# Designing a minibinder for a *Pectobacterium betavasculorum* AMP-binding protein

Target sequence: THCIHEQFEAQAQARPDATAVVCQAQSLRYGELNARANQLAHWLIELGIRPDSRVAIALERSCELPVAILATLKASGGYVPLDPSYPQERLQYMLEDSEPAVLITTRALLPQLGELPQGLGLIVLDAESRPWEQCPSANISPARLGLTANHLAYIIYTSGSTGRPKGVMV

Starting binder: QSNYYIFIEMVLKNFDFKSEYAKSNFYILVYFIRAVDDKEKYKKLAIKKLKKIAKEQGVEDSELYKEIIKMLDSL

Folding the sequences together gives this model.
């Protein structure tokens, strides 16, 4: 396979009990990480994520970060990383420019993002209501999504030579 | 303190400049390099491995390779 999420699925099948990520005092095993990513990916699809859709991810370093990234890739969305260390004005610009369909974040980070665009779907990973936890933990079939690799889109904002960030669609 | 290096290793192990996934896999690599505690170590590792792969694939003159190395150097 060529996609990162497909390579990860193979590892999760081969060694589900091996540690995949460690962050501070937390760790996730391959099977656990894969299952959580699958549940979140199914929820993203229910929220309407399609191959040209974008998912903004505003998370601190944690075991949740790879879960969110893998879930976005499994749902065939393009991800837009929003570094929480950026000033609020920059984060708001990135949200407006990238026009994501969904934002994945935490309760602690919501105030830092300021006013959110109208119609933005919201996934707060530590909210009291977490409906994705009722979604299947099985891998998402590429045929079920009608996807090709050409539909993957990634937006990375970089400092240009003029100092203004630029979105790069991939 | 944080350890995402397996994702860095996954991208680098099978990186293929000729693949339609090359650009998207590279941007995932950049994301994780920026997220790990030892950024300079993995930045240097990525540059070293990607130069080797590009030489093996005969793509050192390609615009994609040049863009990738330029972006890694600027991290």

All structures and binding outcomes here are computed predictions, not measurements.

## The two helices and their approach loops

Binder I6, in helix 1, rests against target A20 and Y30. Is binding lower or higher after I6→L than for the template, the best design so far?

Prediction: Lower. The mutant has no reliable pose. Leucine is just as hydrophobic, so isoleucine's shape may matter.

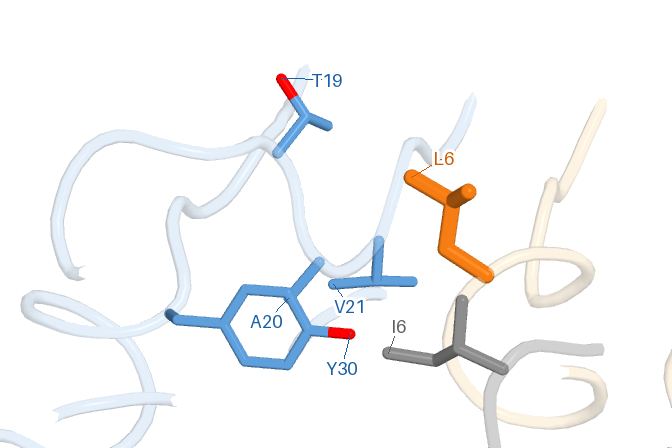
I6→L beside target A20, V21 and Y30, with the old side chain gray, the new one orange and target residues blue. Each close-up shows one of several predicted models, with close polar atoms joined by dashes; the description keeps to bonds found in a majority of the models.

In the binder's helix 2, Y21 touches target H2, C3 and L152, and R34 hydrogen-bonds to target Y86. Is Y21→M + R34→K an improvement?

Prediction: Yes, and this mutant becomes the template. M21 keeps only target H2, while the K34 backbone bonds to target R61. Binder Y27 trades its bond to target Y79 for packing against Y154. These contacts do not clearly explain the gain, and neither swap can take sole credit.

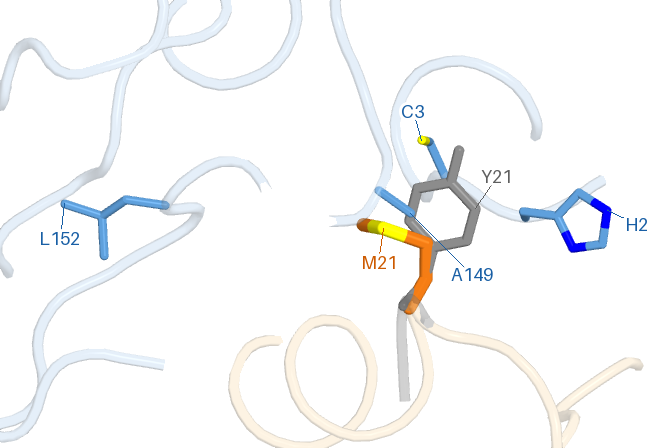
Y21→M near target H2, C3 and L152.

Binder loop residue Y4 bonds to the backbone of target S62 and lies against L65 and P66. Binder E20 grazes target A149. Does Y4→N + E20→S improve binding?

Prediction: No, it makes binding much worse, and no dependable pose emerges. Losing the well-connected tyrosine is the likelier cause, though the swaps are not separated.

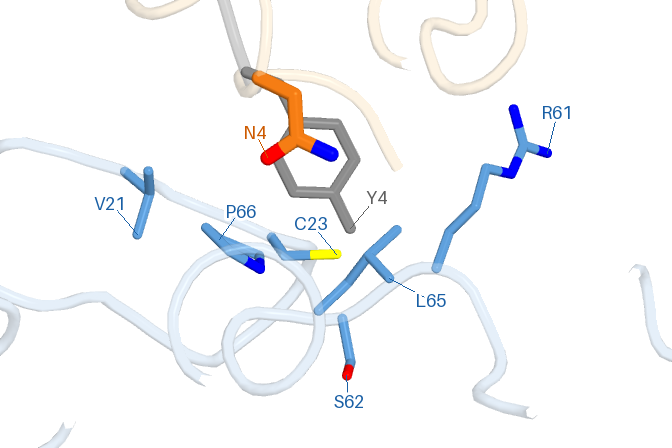
Y4→N near target S62, L65 and P66.

Binder F7 nestles among target F8, P66 and L70, while binder E20 only brushes A149. Is binding worse or better with F7→L + E20→I?

Prediction: Far worse, with the binder's placement uncertain. Leucine may underfill the ring's hydrophobic site, but a cost from changing E20 cannot be excluded.

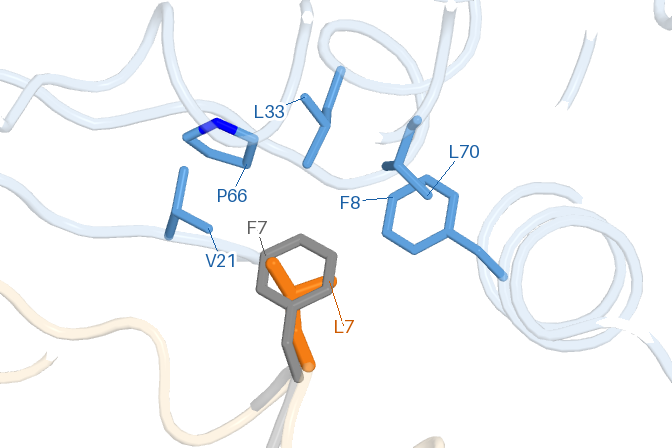
F7→L among target F8, P66 and L70.

## Helix 2 and the loops facing target R61

Binder S2 lightly touches target V22, C23 and R61, and binder Y27 covers target Y154, I156 and V170. Is binding lower or higher after S2→R + Y27→E?

Prediction: Much lower, with no trustworthy pose. Either swap could hurt: arginine brings positive charge near target R61, and glutamate puts negative charge on a hydrophobic surface.

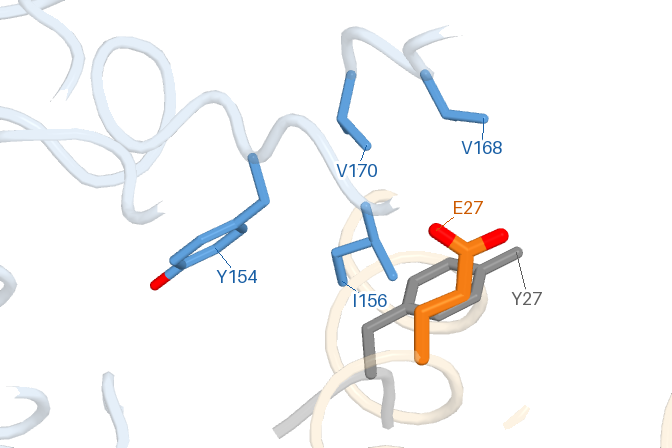
Y27→E beside target Y154, I156 and V170.

Binder D37, in the loop after helix 2, forms a salt bridge with target R61. Is D37→E an improvement?

Prediction: No, binding is about the same, so the template stays. The longer E37 only skims R61, and binder M21 leaves target H2. The salt bridge may contribute little here.

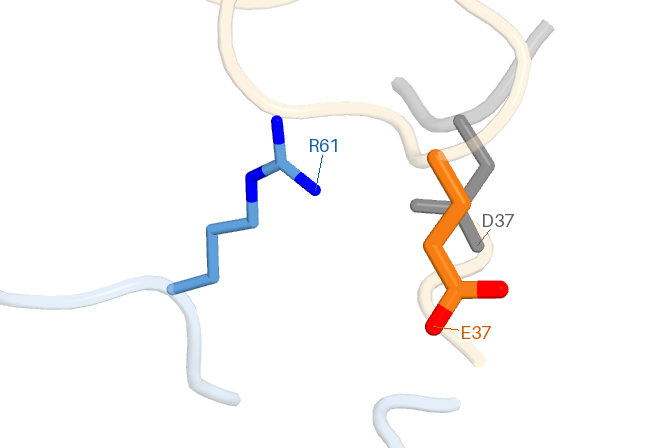
D37→E next to target R61.

Binder Y27 still lies across target Y154, I156 and V170. Does Y27→D improve binding?

Prediction: No, it makes binding worse and leaves the pose unresolved. This single swap suggests that the hydrophobic patch dislikes an acid, consistent with the glutamate mutant.

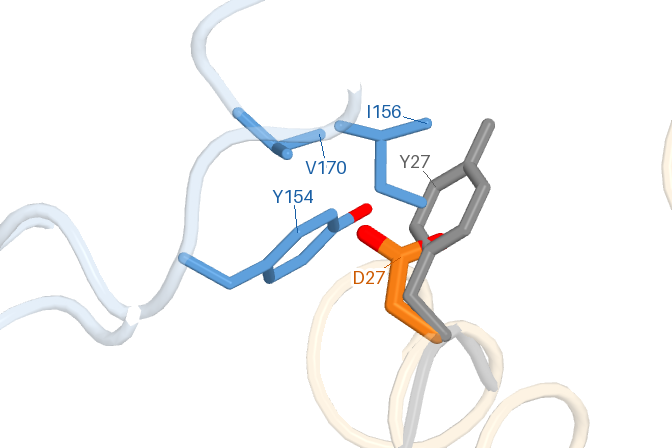
Y27→D, laid onto the template's pose, near target Y154, I156 and V170.

Binder K23, in helix 2, leans on target V170. Is binding worse or better with K23→F?

Prediction: Worse. F23 reaches target Y154 and I156, and the binder's I28 backbone bonds to target Y79. However, binder Y27 loses Y154, and binder M21 and N25 both lose target H2. The new ring may compete with its neighbor for the same surface.

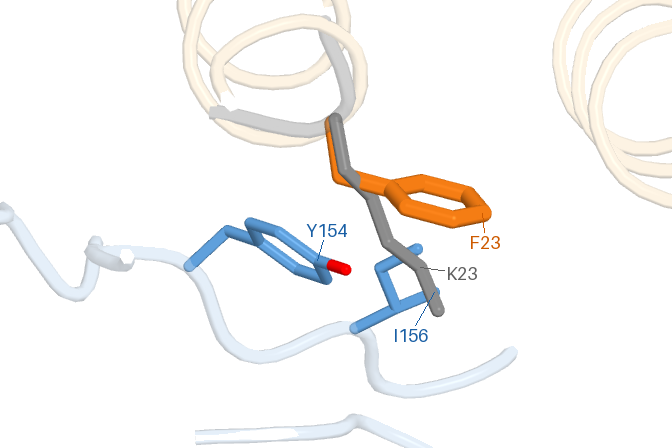
K23→F by target Y154 and I156, with the old binder laid onto the new pose.

Binder Y31, further along helix 2, contacts target L65, I69 and P81. Is binding lower or higher after Y31→T?

Prediction: Much higher, making this the new template. The pose shifts, and T31 touches target L65 and both packs against and hydrogen-bonds to Y79. Binder S24 and Y27 also engage Y79, and M10 bonds to target Q7, although contacts with target H2 are lost. A smaller side chain probably lets helix 2 settle around Y79.

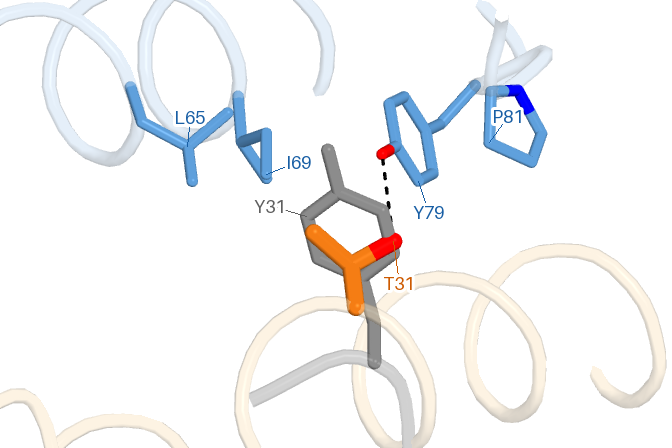
Y31→T among target L65, I69, Y79 and P81.

## Helix 1 and the hydrophobic face of helix 2

Binder M10 lies against target Q7, F8 and Q11, with its backbone bonded to Q7. Is M10→K an improvement?

Prediction: No, a large regression. K10 retains only F8, and binder I6, F7 and T31 lose target Y30, L70 and L65, respectively. A charge beside the F8 ring plausibly disturbs the surrounding packing.

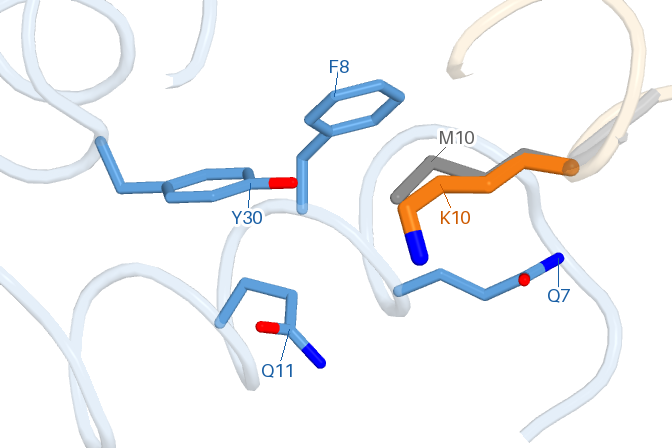
M10→K near target Q7, F8 and Q11, with the old binder laid onto the new pose.

Binder S2 now touches target C23, and binder F32 sits on target L65, P66 and I69. Does S2→T + F32→M improve binding?

Prediction: No, it makes binding worse. T2 barely reaches target V22, M32 only grazes P66 and I69, and the salt bridge from binder D37 disappears. Lost aromatic coverage is a reasonable suspect, but either swap may contribute.

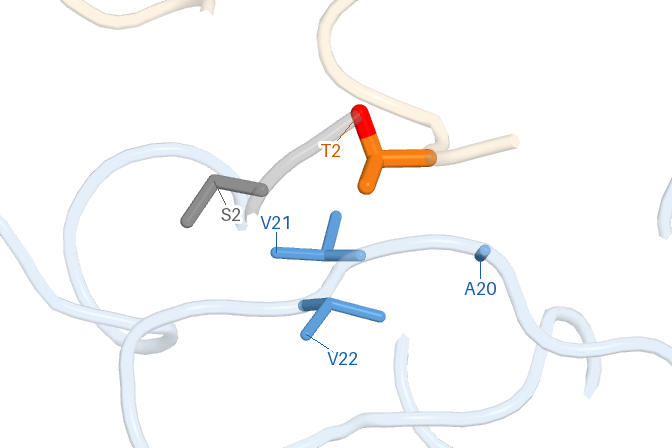
S2→T near target A20, V21 and V22, with the old binder laid onto the new pose.

In this template, binder I6 fits against target F8, A20 and Y30. Is binding worse or better with I6→N?

Prediction: Worse. N6 hydrogen-bonds to target Y30 and the A20 backbone, but binder M10 loses Q11 and its bond to Q7. Polar bonds apparently cannot replace the packing. Together with the leucine mutant, this suggests a need for both nonpolar character and the right shape.

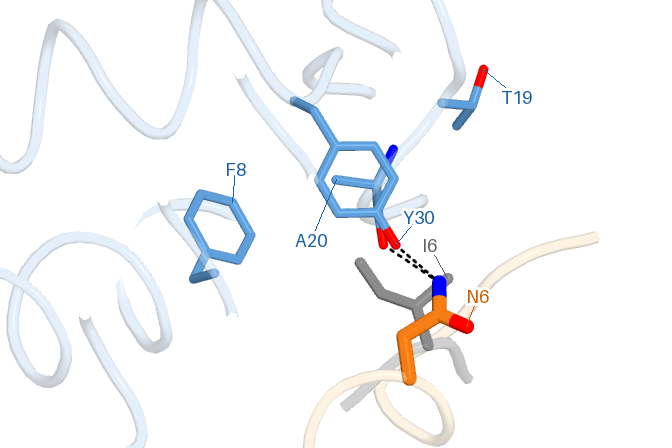
I6→N beside target F8, A20 and Y30.

Binder I28 tucks against target I69, L73 and Y79. Is binding lower or higher after I28→M?

Prediction: Much lower. M28 keeps I69 and L73 but exchanges Y79 for target I4. Binder S2 loses target C23, and M10 loses Q7. Flexible methionine may seat the helix less precisely than branched isoleucine.

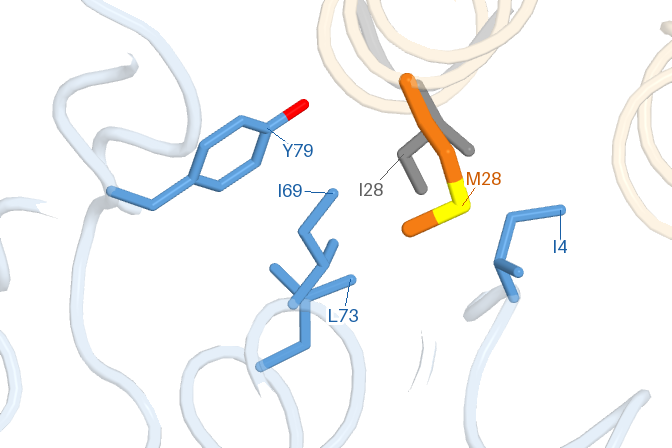
I28→M among target I4, I69, L73 and Y79, with the old binder laid onto the new pose.

The template's M10 spans target Q7, F8 and Q11. Is M10→E an improvement?

Prediction: No, a large regression. E10 holds F8 and Q11 but not Q7, and the pose shifts. Binder Y27 gains target Y154 and I156, while I6 loses target Y30 and S24 loses its bond to Y79. Since both charges fare badly, position 10 probably needs a neutral, hydrophobic side chain.

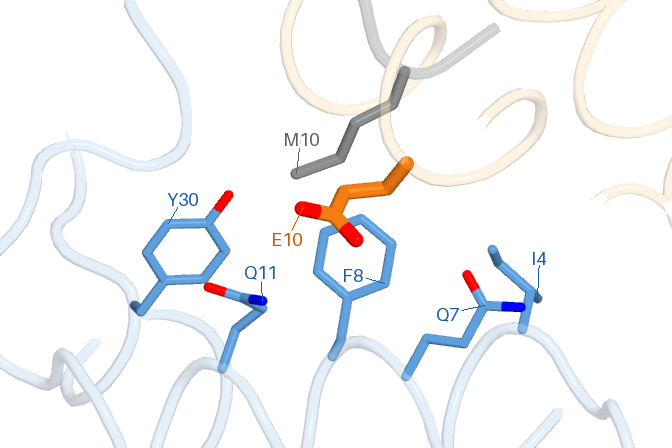
M10→E near target Q7, F8 and Q11.

## Polar and aromatic side chains along the helices

Binder K34 now forms a salt bridge with target D83. Does K34→M improve binding?

Prediction: No, it makes binding worse. M34 offers only a backbone hydrogen bond to target R61. Methionine is similar in length but uncharged, so the lost ion pair is the likely cost.

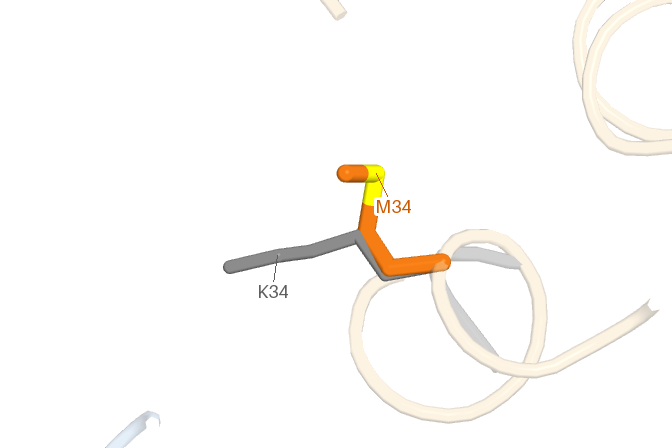
K34→M, with the old binder laid onto the new pose and no target residue close enough to draw.

Binder S24 hydrogen-bonds to the backbone of target Y79. Is binding worse or better with S24→A?

Prediction: Far worse. A24 merely brushes target Y154 and V170. Some packing appears elsewhere, but binder Y27 loses target Y79 and M10 loses its bond to Q7. The hydroxyl probably helps position helix 2 in this template.

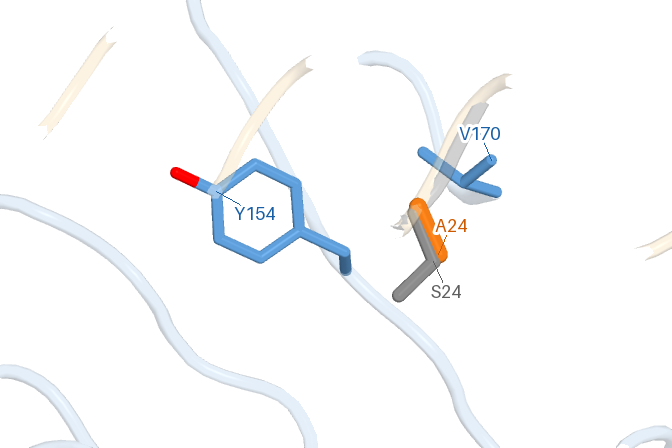
S24→A near target Y154 and V170, with the old binder laid onto the new pose.

Binder K13, in helix 1, makes only glancing contact with target Q7. Is binding lower or higher after K13→P?

Prediction: Much lower. P13 has no lasting target contact, and binder M10 lets go of Q7 and Q11. Proline lacks the amide hydrogen needed within a helix, so it likely distorts the segment presenting M10.

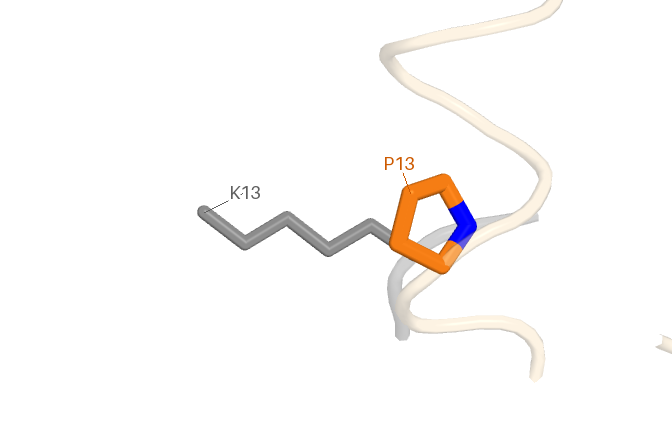
K13→P, with the old binder laid onto the new pose and no target residue close enough to draw.

Since the swap at position 31, binder Y27 rests on target Y79 and P81. Is Y27→L an improvement?

Prediction: Yes, and the swap is kept. L27 retains both contacts and adds a backbone bond to Y79, while binder I28 gains target I4. Unlike the acids, leucine stays hydrophobic, and its smaller size may ease the fit. Binder S24 loses its bond to Y79, so that bond seems dispensable in this setting.

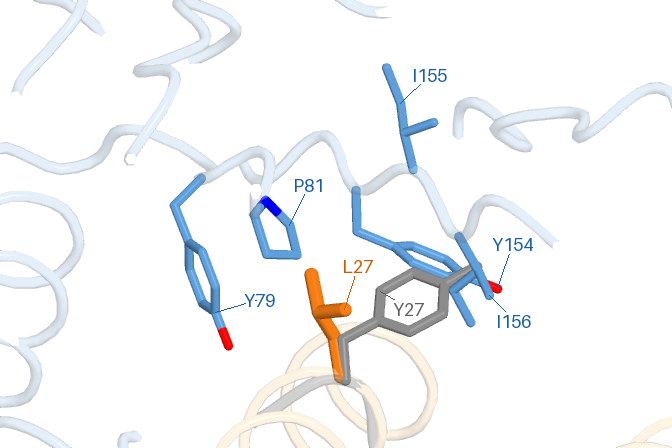
Y27→L near target Y79 and P81, with the old binder laid onto the new pose.

## What the target wants

The best design carries Y21→M + Y27→L + Y31→T + R34→K. It is predicted to bind far better than the start, with a confidently modelled interface.

Final binder: QSNYYIFIEMVLKNFDFKSEMAKSNFLILVTFIKAVDDKEKYKKLAIKKLKKIAKEQGVEDSELYKEIIKMLDSL

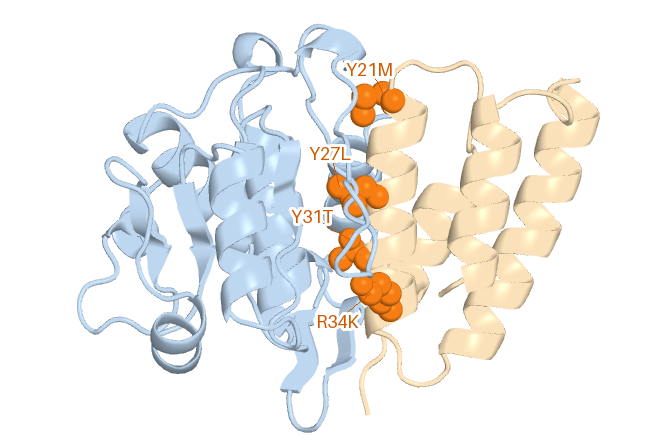
The final complex, with the target pale blue, the binder pale orange and side chains that differ from the start shown as orange spheres.

The predictions favor a hydrophobic helix 1: isoleucine at binder position 6 against target F8, A20 and Y30, and methionine at 10 against Q7 and F8. Aromatic rings at binder positions 4, 7 and 32 surround target P66 and look worth keeping, though each was changed only in a paired swap. Binder Q1 and N3 add backbone bonds to target Q24 and V22.

On helix 2, the predictions favor compact side chains around target Y79: leucine at 27, isoleucine at 28 and hydrogen-bonding threonine at 31. Serine at 24 is safer than alanine. Lysine at 34 suits target D83, while either acid serves at 37, near R61.

The predictions argue against charge at 10, acids at 27, leucine or asparagine at 6, methionine at 28 or 34, proline at 13, and bulky rings at 23 or 31.